# Mutating a nanobody against a cupin domain

The target is a cupin type-2 domain-containing protein, and the binder is a nanobody, a single antibody domain with binding loops CDR1, CDR2 and CDR3.

Target sequence: MTTPPVTDLAAELREVTAHWTPRVVGRVNDQYVKVAKLLGELTWHAHDAEDEMFLVVSGRLRIQLPDDQEVVLGPGQFHVVPRGVRHNPVADEEVEIVLIETVTTAHTGDVVVPGTVPVERQAGDFR

Starting nanobody: QVQLVESGGGLVQAGGSLRLSCTASGYSVSNLIMAWYRQAPGKERELVAAIFIQGSTHYADSVKGRFTISRDNTKNTVSLQMDSLKPEDTAVYYCNAVYLDRVTGEFTPFWGQGTQVTVSS

The predicted pose of the binder on its target:
């Protein structure tokens, strides 16, 4: 049994090399802890099988929600988007975040995506 | 296999121009966040330009007014027009694409192999 290392979010975020490309930095039961850098607008989507937590470490994140609602997150704030809820994350300037979402085996058999990336590849230094 | 295929790098004199191209084989660029990153020796990789799914763009301050990112859905390419090149623009340039699986919510990144741009003074 090996004591897990202390995770420094700032250090892990420095290892993030691209926007919209989460890096797994930990796991609690069936939840991954990921960090990411976001910039610009994603698109309206929903996660059919999982809730997703967005926590801002630095910067400001807007999450557009149904019925013309929006939440705005600053450092130290989080919002949980329930499964099935359509949302659109928007970062007017670079934002650094923590994501918590379910550990999944890749669901590539149901979606035709060239060059599918398995969950293991998202882990970086986390196995 | 699906991959991003880059072209257009090379050696150019300061003040000159290059056009980088990135083709996504078997995959529509209209549903991707496409970007160019660059990395000079001893420096961290940095974003140069991005074009988002809705068509809006973002540029690093160091390249604004000189570089233009564009997307051609019929050729399934994203291009970076680089004008008024400076020695400081010397780097390996990487094409990046990020796919969002709208069913699972998972992001899938793709990277090109990189193309060298060298700007001689």
């Amino acid at each position: 049994m090996t004591t897990p290392p202390v995770t420094d979010l700032a250090a892990e975020l420095r290892e993030v090399t691209a926007h919209w490309t989460p890096r797994v930095v930990g796991r609690v039961n069936d939840q991954y802890v990921k960090v990411a850098k976001l910039l610009g607008e994603l698109t309206w989507h929903a996660h059919d099988a999982e809730d997703e937590m967005f926590l801002v470490v630095s910067g400001r994140l807007r999450i557009q929600l149904p019925d013309d609602q929006e939440v705005v997150l600053g450092p130290g704030q989080f919002h949980v988007v329930p499964r099935g809820v359509r949302h659109n994350p928007v970062a007017d300037e670079e934002v650094e975040i923590v994501l918590i979402e379910t550990v999944t085996t890749a669901h590539t058999g149901d979606v035709v995506v060239p060059g599918t990336v398995p969950v293991e590849r998202q882990a970086g230094d986390f196995r | 296999q699906v991959q991003l295929v880059e072209s257009g790098g090379g050696l150019v004199q300061a003040g000159g121009s290059l056009r980088l191209s990135c083709t996504a084989s078997g995959y529509s660029v209209s549903n991707l966040i496409m970007a160019w990153y660059r990395q000079a020796p001893g420096k961290e990789r940095e974003l140069v330009a991005a074009i988002f799914i809705q068509g809006s763009t973002h540029y690093a301050d160091s390249v604004k007014g000189r570089f233009t990112i564009s997307r051609d859905n019929t050729k399934n390419t994203v291009s970076l027009q680089m004008d008024s090149l400076k020695p400081e623009d010397t780097a390996v340039y990487y094409c990046n694409a990020v796919y969002l699986d709208r069913v699972t919510g998972e992001f899938t990144p793709f990277w090109g192999q990189g193309t060298q741009v060298t700007v001689s003074s």

The site lies in the target's loops, spanning Thr17 to Pro22 and Leu39 to Asp48, along with Glu50. Residues are numbered sequentially along each chain, without an antibody numbering scheme. Nothing here is measured: all structures and effects on binding are computed predictions.

Each variant is made from, and compared with, the working design, meaning the best one so far. Mutations always refer to the binder.

## Y27W

Would Y27W, in CDR1, be likely to weaken the binder's hold on the target?

Prediction: Unlikely; the hold probably stays the same. Neither tyrosine nor tryptophan makes a steady contact with the target here, so the larger ring seems to have nothing to work with. The working design keeps Tyr27.

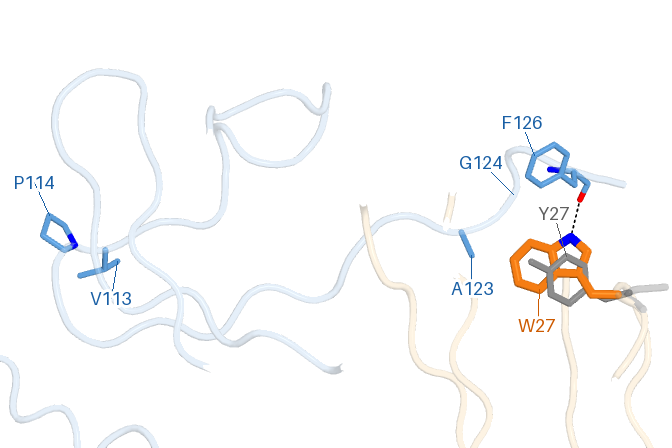
Y27W with target Val113, Pro114 and Phe126, showing the old side chain in gray, the new one in orange and target residues in blue. In every panel, a dashed line is a polar contact in that particular model; the discussion ignores those that don't recur across predictions.

## Y27D

Compared with the working design, does the Y27D variant bind the target better?

Prediction: Yes, binding improves. A small, negatively charged side chain replaces the aromatic ring, yet Asp27 has no lasting contact with the target either. The contacts do not explain the gain. Y27D is carried forward.

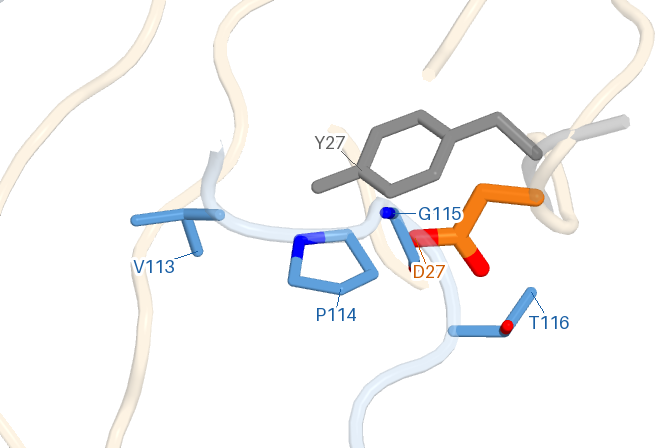
Y27D with target Val113, Pro114, Gly115 and Thr116.

## F107M

Is binding gained or reduced with F107M, in CDR3?

Prediction: Gained. Binder Phe107 rests against a hydrophobic patch formed by target Trp20, Pro22 and Leu42. Methionine keeps these partners, and binder Ile33 now reaches target Leu42 as well. A slimmer nonpolar chain may fit the patch better than a rigid ring, letting its neighbors close in. F107M joins the working design.

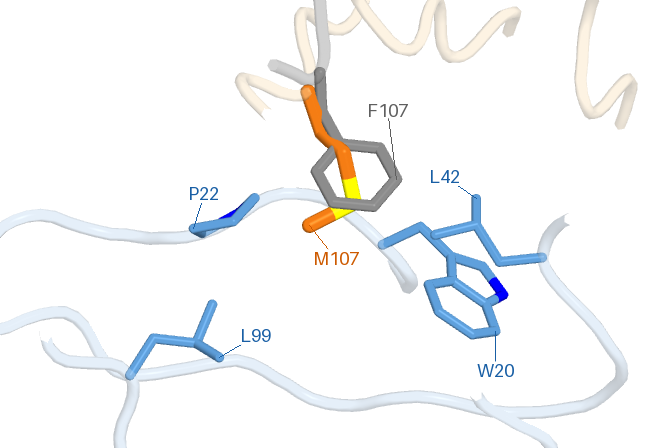
F107M with target Trp20, Pro22, Leu42 and Leu99.

## M107L

Does M107L, at the same position, help or hurt?

Prediction: It helps. Leucine covers target Trp20, Pro22 and Leu42 just as methionine does, and binder Arg102 gains a contact with target Thr43. Leucine is compact and has fewer rotatable bonds to immobilize, so it may offer a snug fit at lower cost. Leu107 is carried forward.

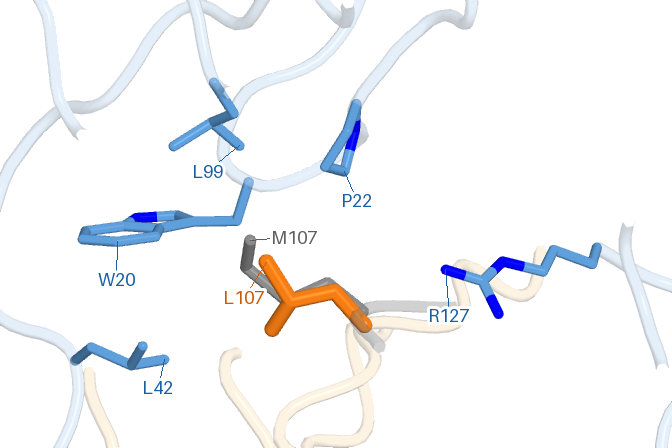
M107L with target Trp20, Pro22 and Leu42.

## F52Y

Is the F52Y variant, altered in CDR2, worse at binding than the working design?

Prediction: No, it is equivalent. Like phenylalanine, Tyr52 lies against target Leu39 and Gly40, and it adds a hydrogen bond to the Leu39 backbone. Elsewhere, binder Tyr37 loses its hydrogen bond to the side chain of target His19, and binder Arg102 leaves target His45. The gain and losses may cancel. Phe52 stays.

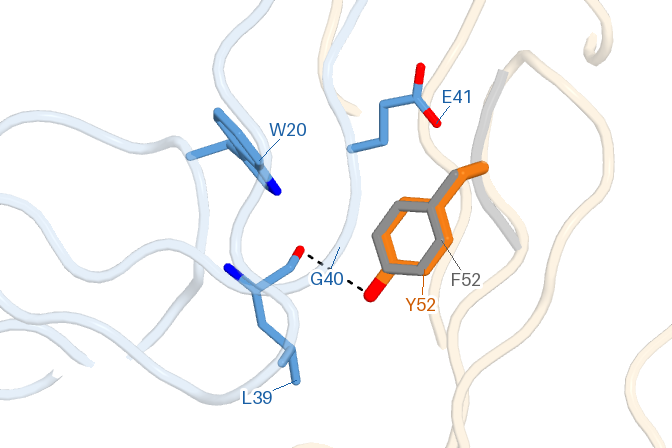
F52Y with target Trp20, Leu39, Gly40 and Glu41.

## P109A

Would P109A, in CDR3, be likely to loosen the binder's grip?

Prediction: Unlikely; the grip is probably unchanged. The ring of binder Pro109 leans on target Thr21, which the shorter alanine only grazes. This suggests that neither the contact nor proline's backbone rigidity contributes much. The working design retains Pro109.

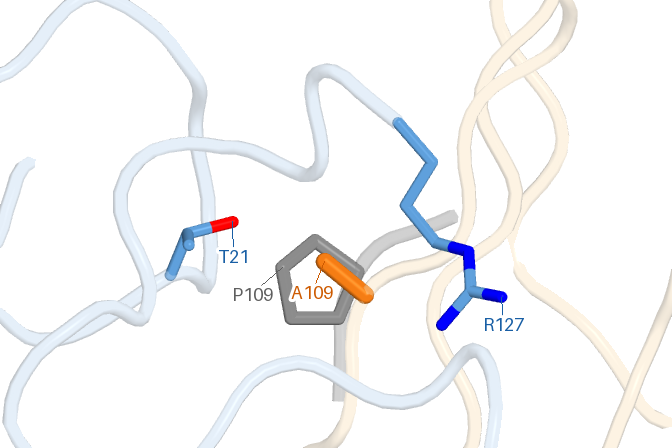
P109A with target Thr21 and Arg127.

## Y99L

Set against the working design, does Y99L, in CDR3, improve binding?

Prediction: No, binding is on a par. Neither tyrosine nor leucine holds a steady contact with the target, so trading the ring for a branched chain appears to matter little. Belonging to a binding loop does not by itself put a side chain in the interface. Tyr99 remains.

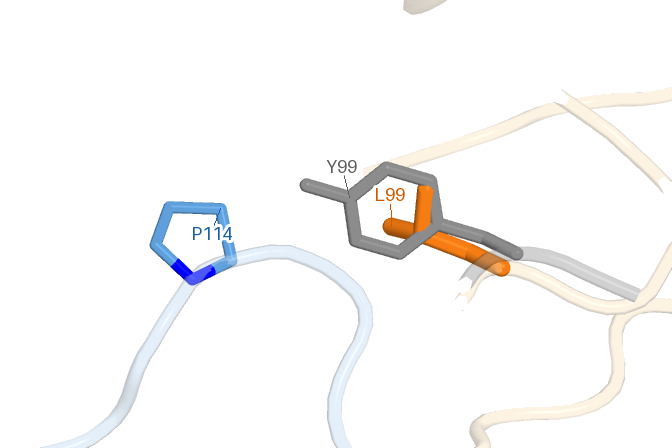
Y99L with target Pro114.

## L107D

Does L107D bring a gain or a reduction in binding?

Prediction: A large reduction. Leucine sits against target Trp20, Pro22 and Leu42, but with aspartate the complex has no reliable modelled arrangement, so its contacts cannot be read. Burying a carboxylate on this patch would strip away its water without offering a countercharge, a plausible cause of the loss. Leu107 is kept.

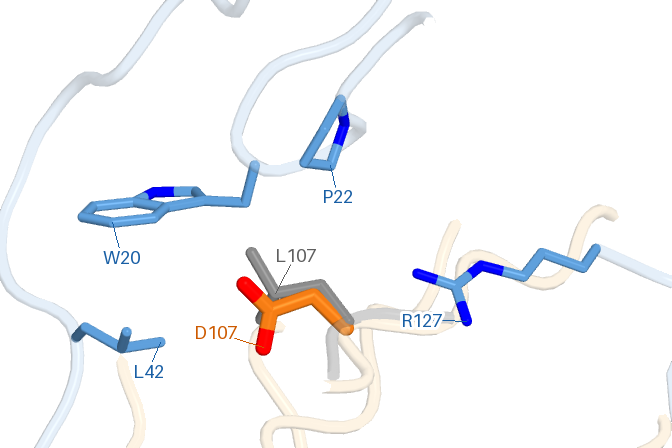
L107D, laid onto the working design's pose, with target Trp20, Pro22, Leu42 and Arg127.

## V103N

Does V103N, in CDR3, help or hurt?

Prediction: Neither. Binder Val103 forms a backbone-to-backbone hydrogen bond with target Asp48 and also packs against that residue. Asparagine gives up the packing but keeps the bond, while binder Arg102 gains a backbone-to-backbone bond with target Ala46. This position seems to work mainly through its backbone, which would explain why a polar side chain is tolerated. Val103 stays.

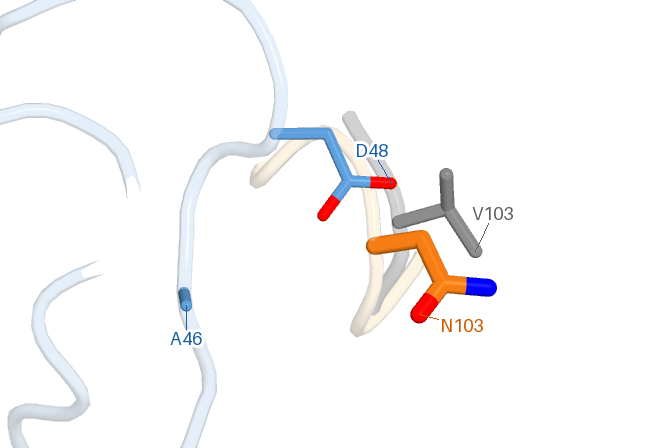
V103N with target Ala46 and Asp48.

## F52L

Does the F52L variant bind less well than the working design?

Prediction: Yes, it is worse. Binder Phe52 covers target Leu39 and Gly40, whereas leucine touches Trp20, Gly40 and Glu41 and abandons Leu39. Binder Gln54 loses its contact with target Glu41, and binder Tyr37 its bond to the target His19 side chain.

That bond also disappears with F52Y at no predicted net cost, so it is unlikely to be the whole explanation. Phenylalanine and tyrosine share a flat ring that reaches Leu39, and this may be what leucine lacks. Phe52 is retained.

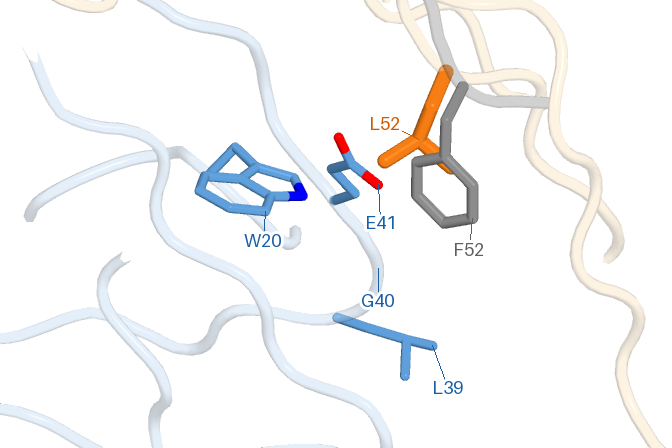
F52L with target Trp20, Leu39, Gly40 and Glu41.

## V98F

Is V98F, in CDR3, likely to compromise the hold on the target?

Prediction: Yes, and severely. Binder Val98 nestles against target Trp20, as do binder Ile33 and Leu107. With phenylalanine, no dependable binding position emerges. The likely reason is crowding: the new side chain is still hydrophobic, but the space beside Trp20 may be too small for a ring. The working design keeps Val98.

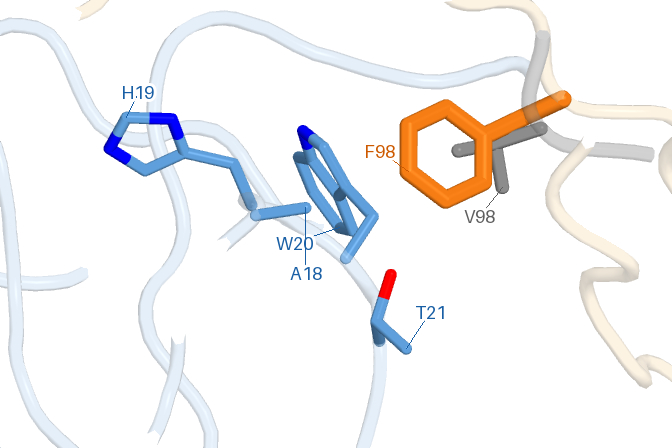
V98F with target Ala18, His19, Trp20 and Thr21.

## G105I

Does G105I, in CDR3, give better binding than the working design?

Prediction: No, binding declines. Binder Gly105 only brushes target His45, Ala46 and His47, and isoleucine makes fuller contact with both histidines. However, binder Ile53 and Arg102 lose target Thr43, and binder Leu100 loses target His45. The added bulk may prop the surfaces apart, or the loop may need glycine's backbone freedom. Gly105 stays.

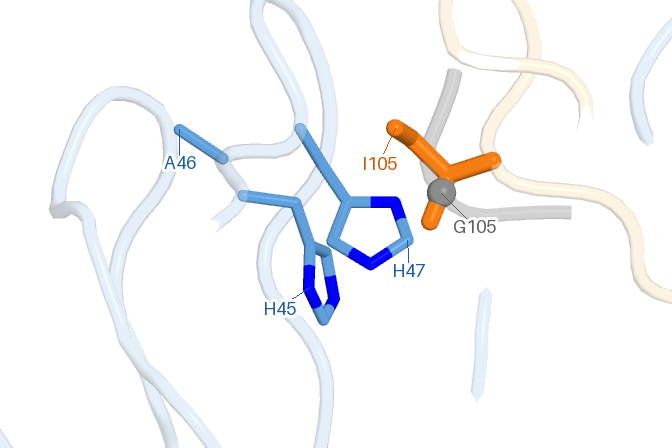
G105I with target His45, Ala46 and His47.

## T108E

Is binding strengthened or weakened by T108E, in CDR3?

Prediction: Neither; it is about unchanged. Position 108 has no steady target contact as threonine or glutamate, yet the binder shifts on the target. Binder Glu106 gains a salt bridge with target Lys34 but also approaches the like-charged target Glu101. Binder Arg102 leaves target Thr43 and His45, and binder Val103 loses its backbone bond to target Asp48. The new arrangement appears to be an even trade, and Thr108 remains.

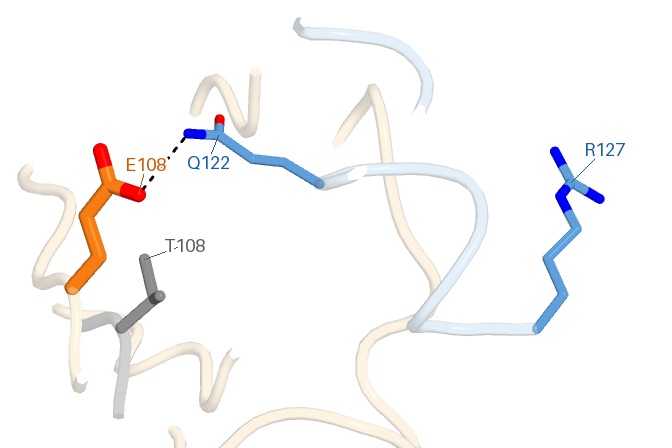
T108E with target Gln122 and Arg127.

## G105L

Does G105L help or hurt binding?

Prediction: It hurts. Where glycine skims target His45 to His47, leucine presses on His47 and the binder moves. Binder Leu100 loses target Leu42 and His45, and binder Arg102 loses target Thr43. Leucine branches farther from the backbone than isoleucine, yet both disturb neighboring contacts, which points to bulk or the loss of glycine rather than one awkward shape. Gly105 is kept.

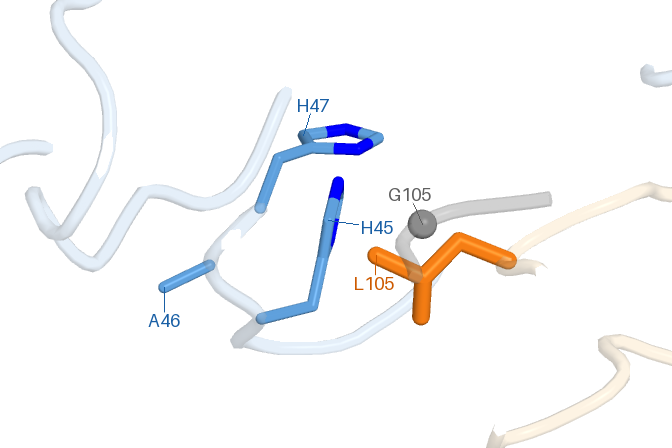
G105L with target His45, Ala46 and His47.

## L107N

Is the L107N variant a poorer binder than the working design?

Prediction: Yes, far poorer. Leucine's fit against target Trp20, Pro22 and Leu42 gives way to a complex that cannot be modelled with confidence. Asparagine is close to leucine in size and is uncharged, so charge alone is unlikely to explain the similar result with aspartate. Taken together, the variants suggest that this patch needs a nonpolar partner. Leu107 stays.

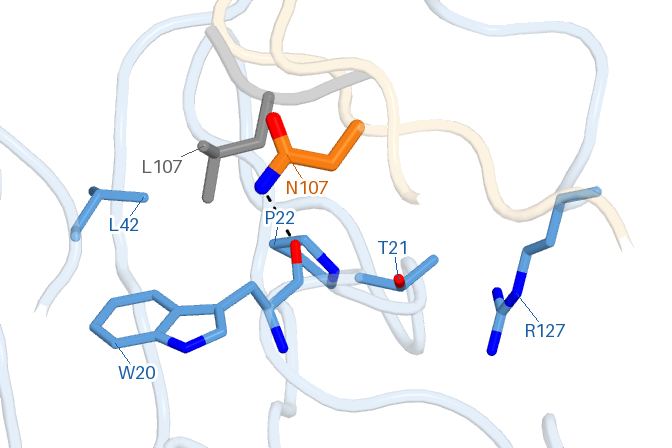
L107N with target Trp20, Thr21, Pro22 and Leu42.

## Q54Y

Would Q54Y, in CDR2, be likely to weaken the hold on the target?

Prediction: Unlikely; it probably stays much the same. Binder Gln54 touches target Glu41 and hydrogen-bonds to the backbone of target Leu42. Tyrosine spreads across Glu41, Thr43 and Trp44, replacing that bond with bonds to Thr43 and the Trp44 backbone. Binder Arg102 also gains a hydrogen bond to target Thr43. The broader contact brings no predicted advantage, perhaps because these polar groups are equally well served by water. Gln54 remains.

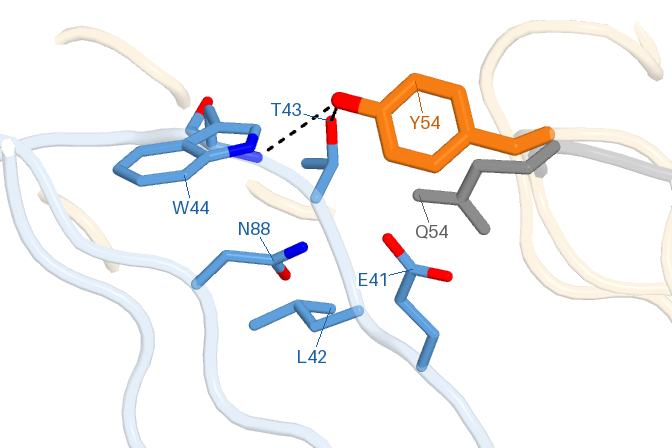
Q54Y with target Glu41, Leu42, Thr43 and Trp44.

## The resulting design

The best design overall carries Y27D/F107L, with leucine reached by way of methionine. It is predicted to bind far better than the starting nanobody, and its interface is modelled with confidence.

Final nanobody: QVQLVESGGGLVQAGGSLRLSCTASGDSVSNLIMAWYRQAPGKERELVAAIFIQGSTHYADSVKGRFTISRDNTKNTVSLQMDSLKPEDTAVYYCNAVYLDRVTGELTPFWGQGTQVTVSS

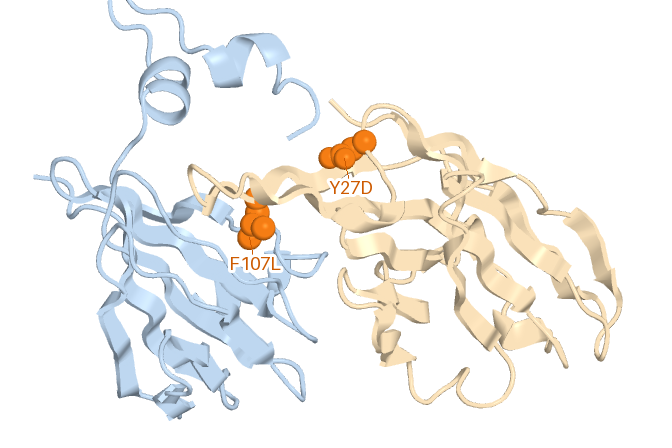
The whole final complex, with the target in pale blue, the binder in pale orange and the side chains that differ from the start as orange spheres.

## What this target wants from a binder

The predictions favor a close nonpolar fit around target Trp20, Pro22 and Leu42, supplied by binder Ile33, Val98, Leu100 and Leu107. At position 107 they prefer leucine to methionine and methionine to phenylalanine, and they strongly disfavor aspartate and asparagine. At 98 they favor the small valine over the bulky phenylalanine.

Around this core, they favor an aromatic ring at binder position 52, over target Leu39 and Gly40, and glycine at 105, where large aliphatic side chains cost neighboring contacts. Aspartate is preferred at 27, for reasons the contacts do not reveal. Framework residues Tyr37, Leu47 and Trp111 also meet the target at Ala18 and His19, though no variant tests them.

The substitutions tried at binder positions 54, 99, 103, 108 and 109 make little predicted difference. Extra contacts alone are no guarantee: the predictions favor avoiding polar groups on the hydrophobic patch, and avoiding bulk beside Trp20 or against His45 and His47.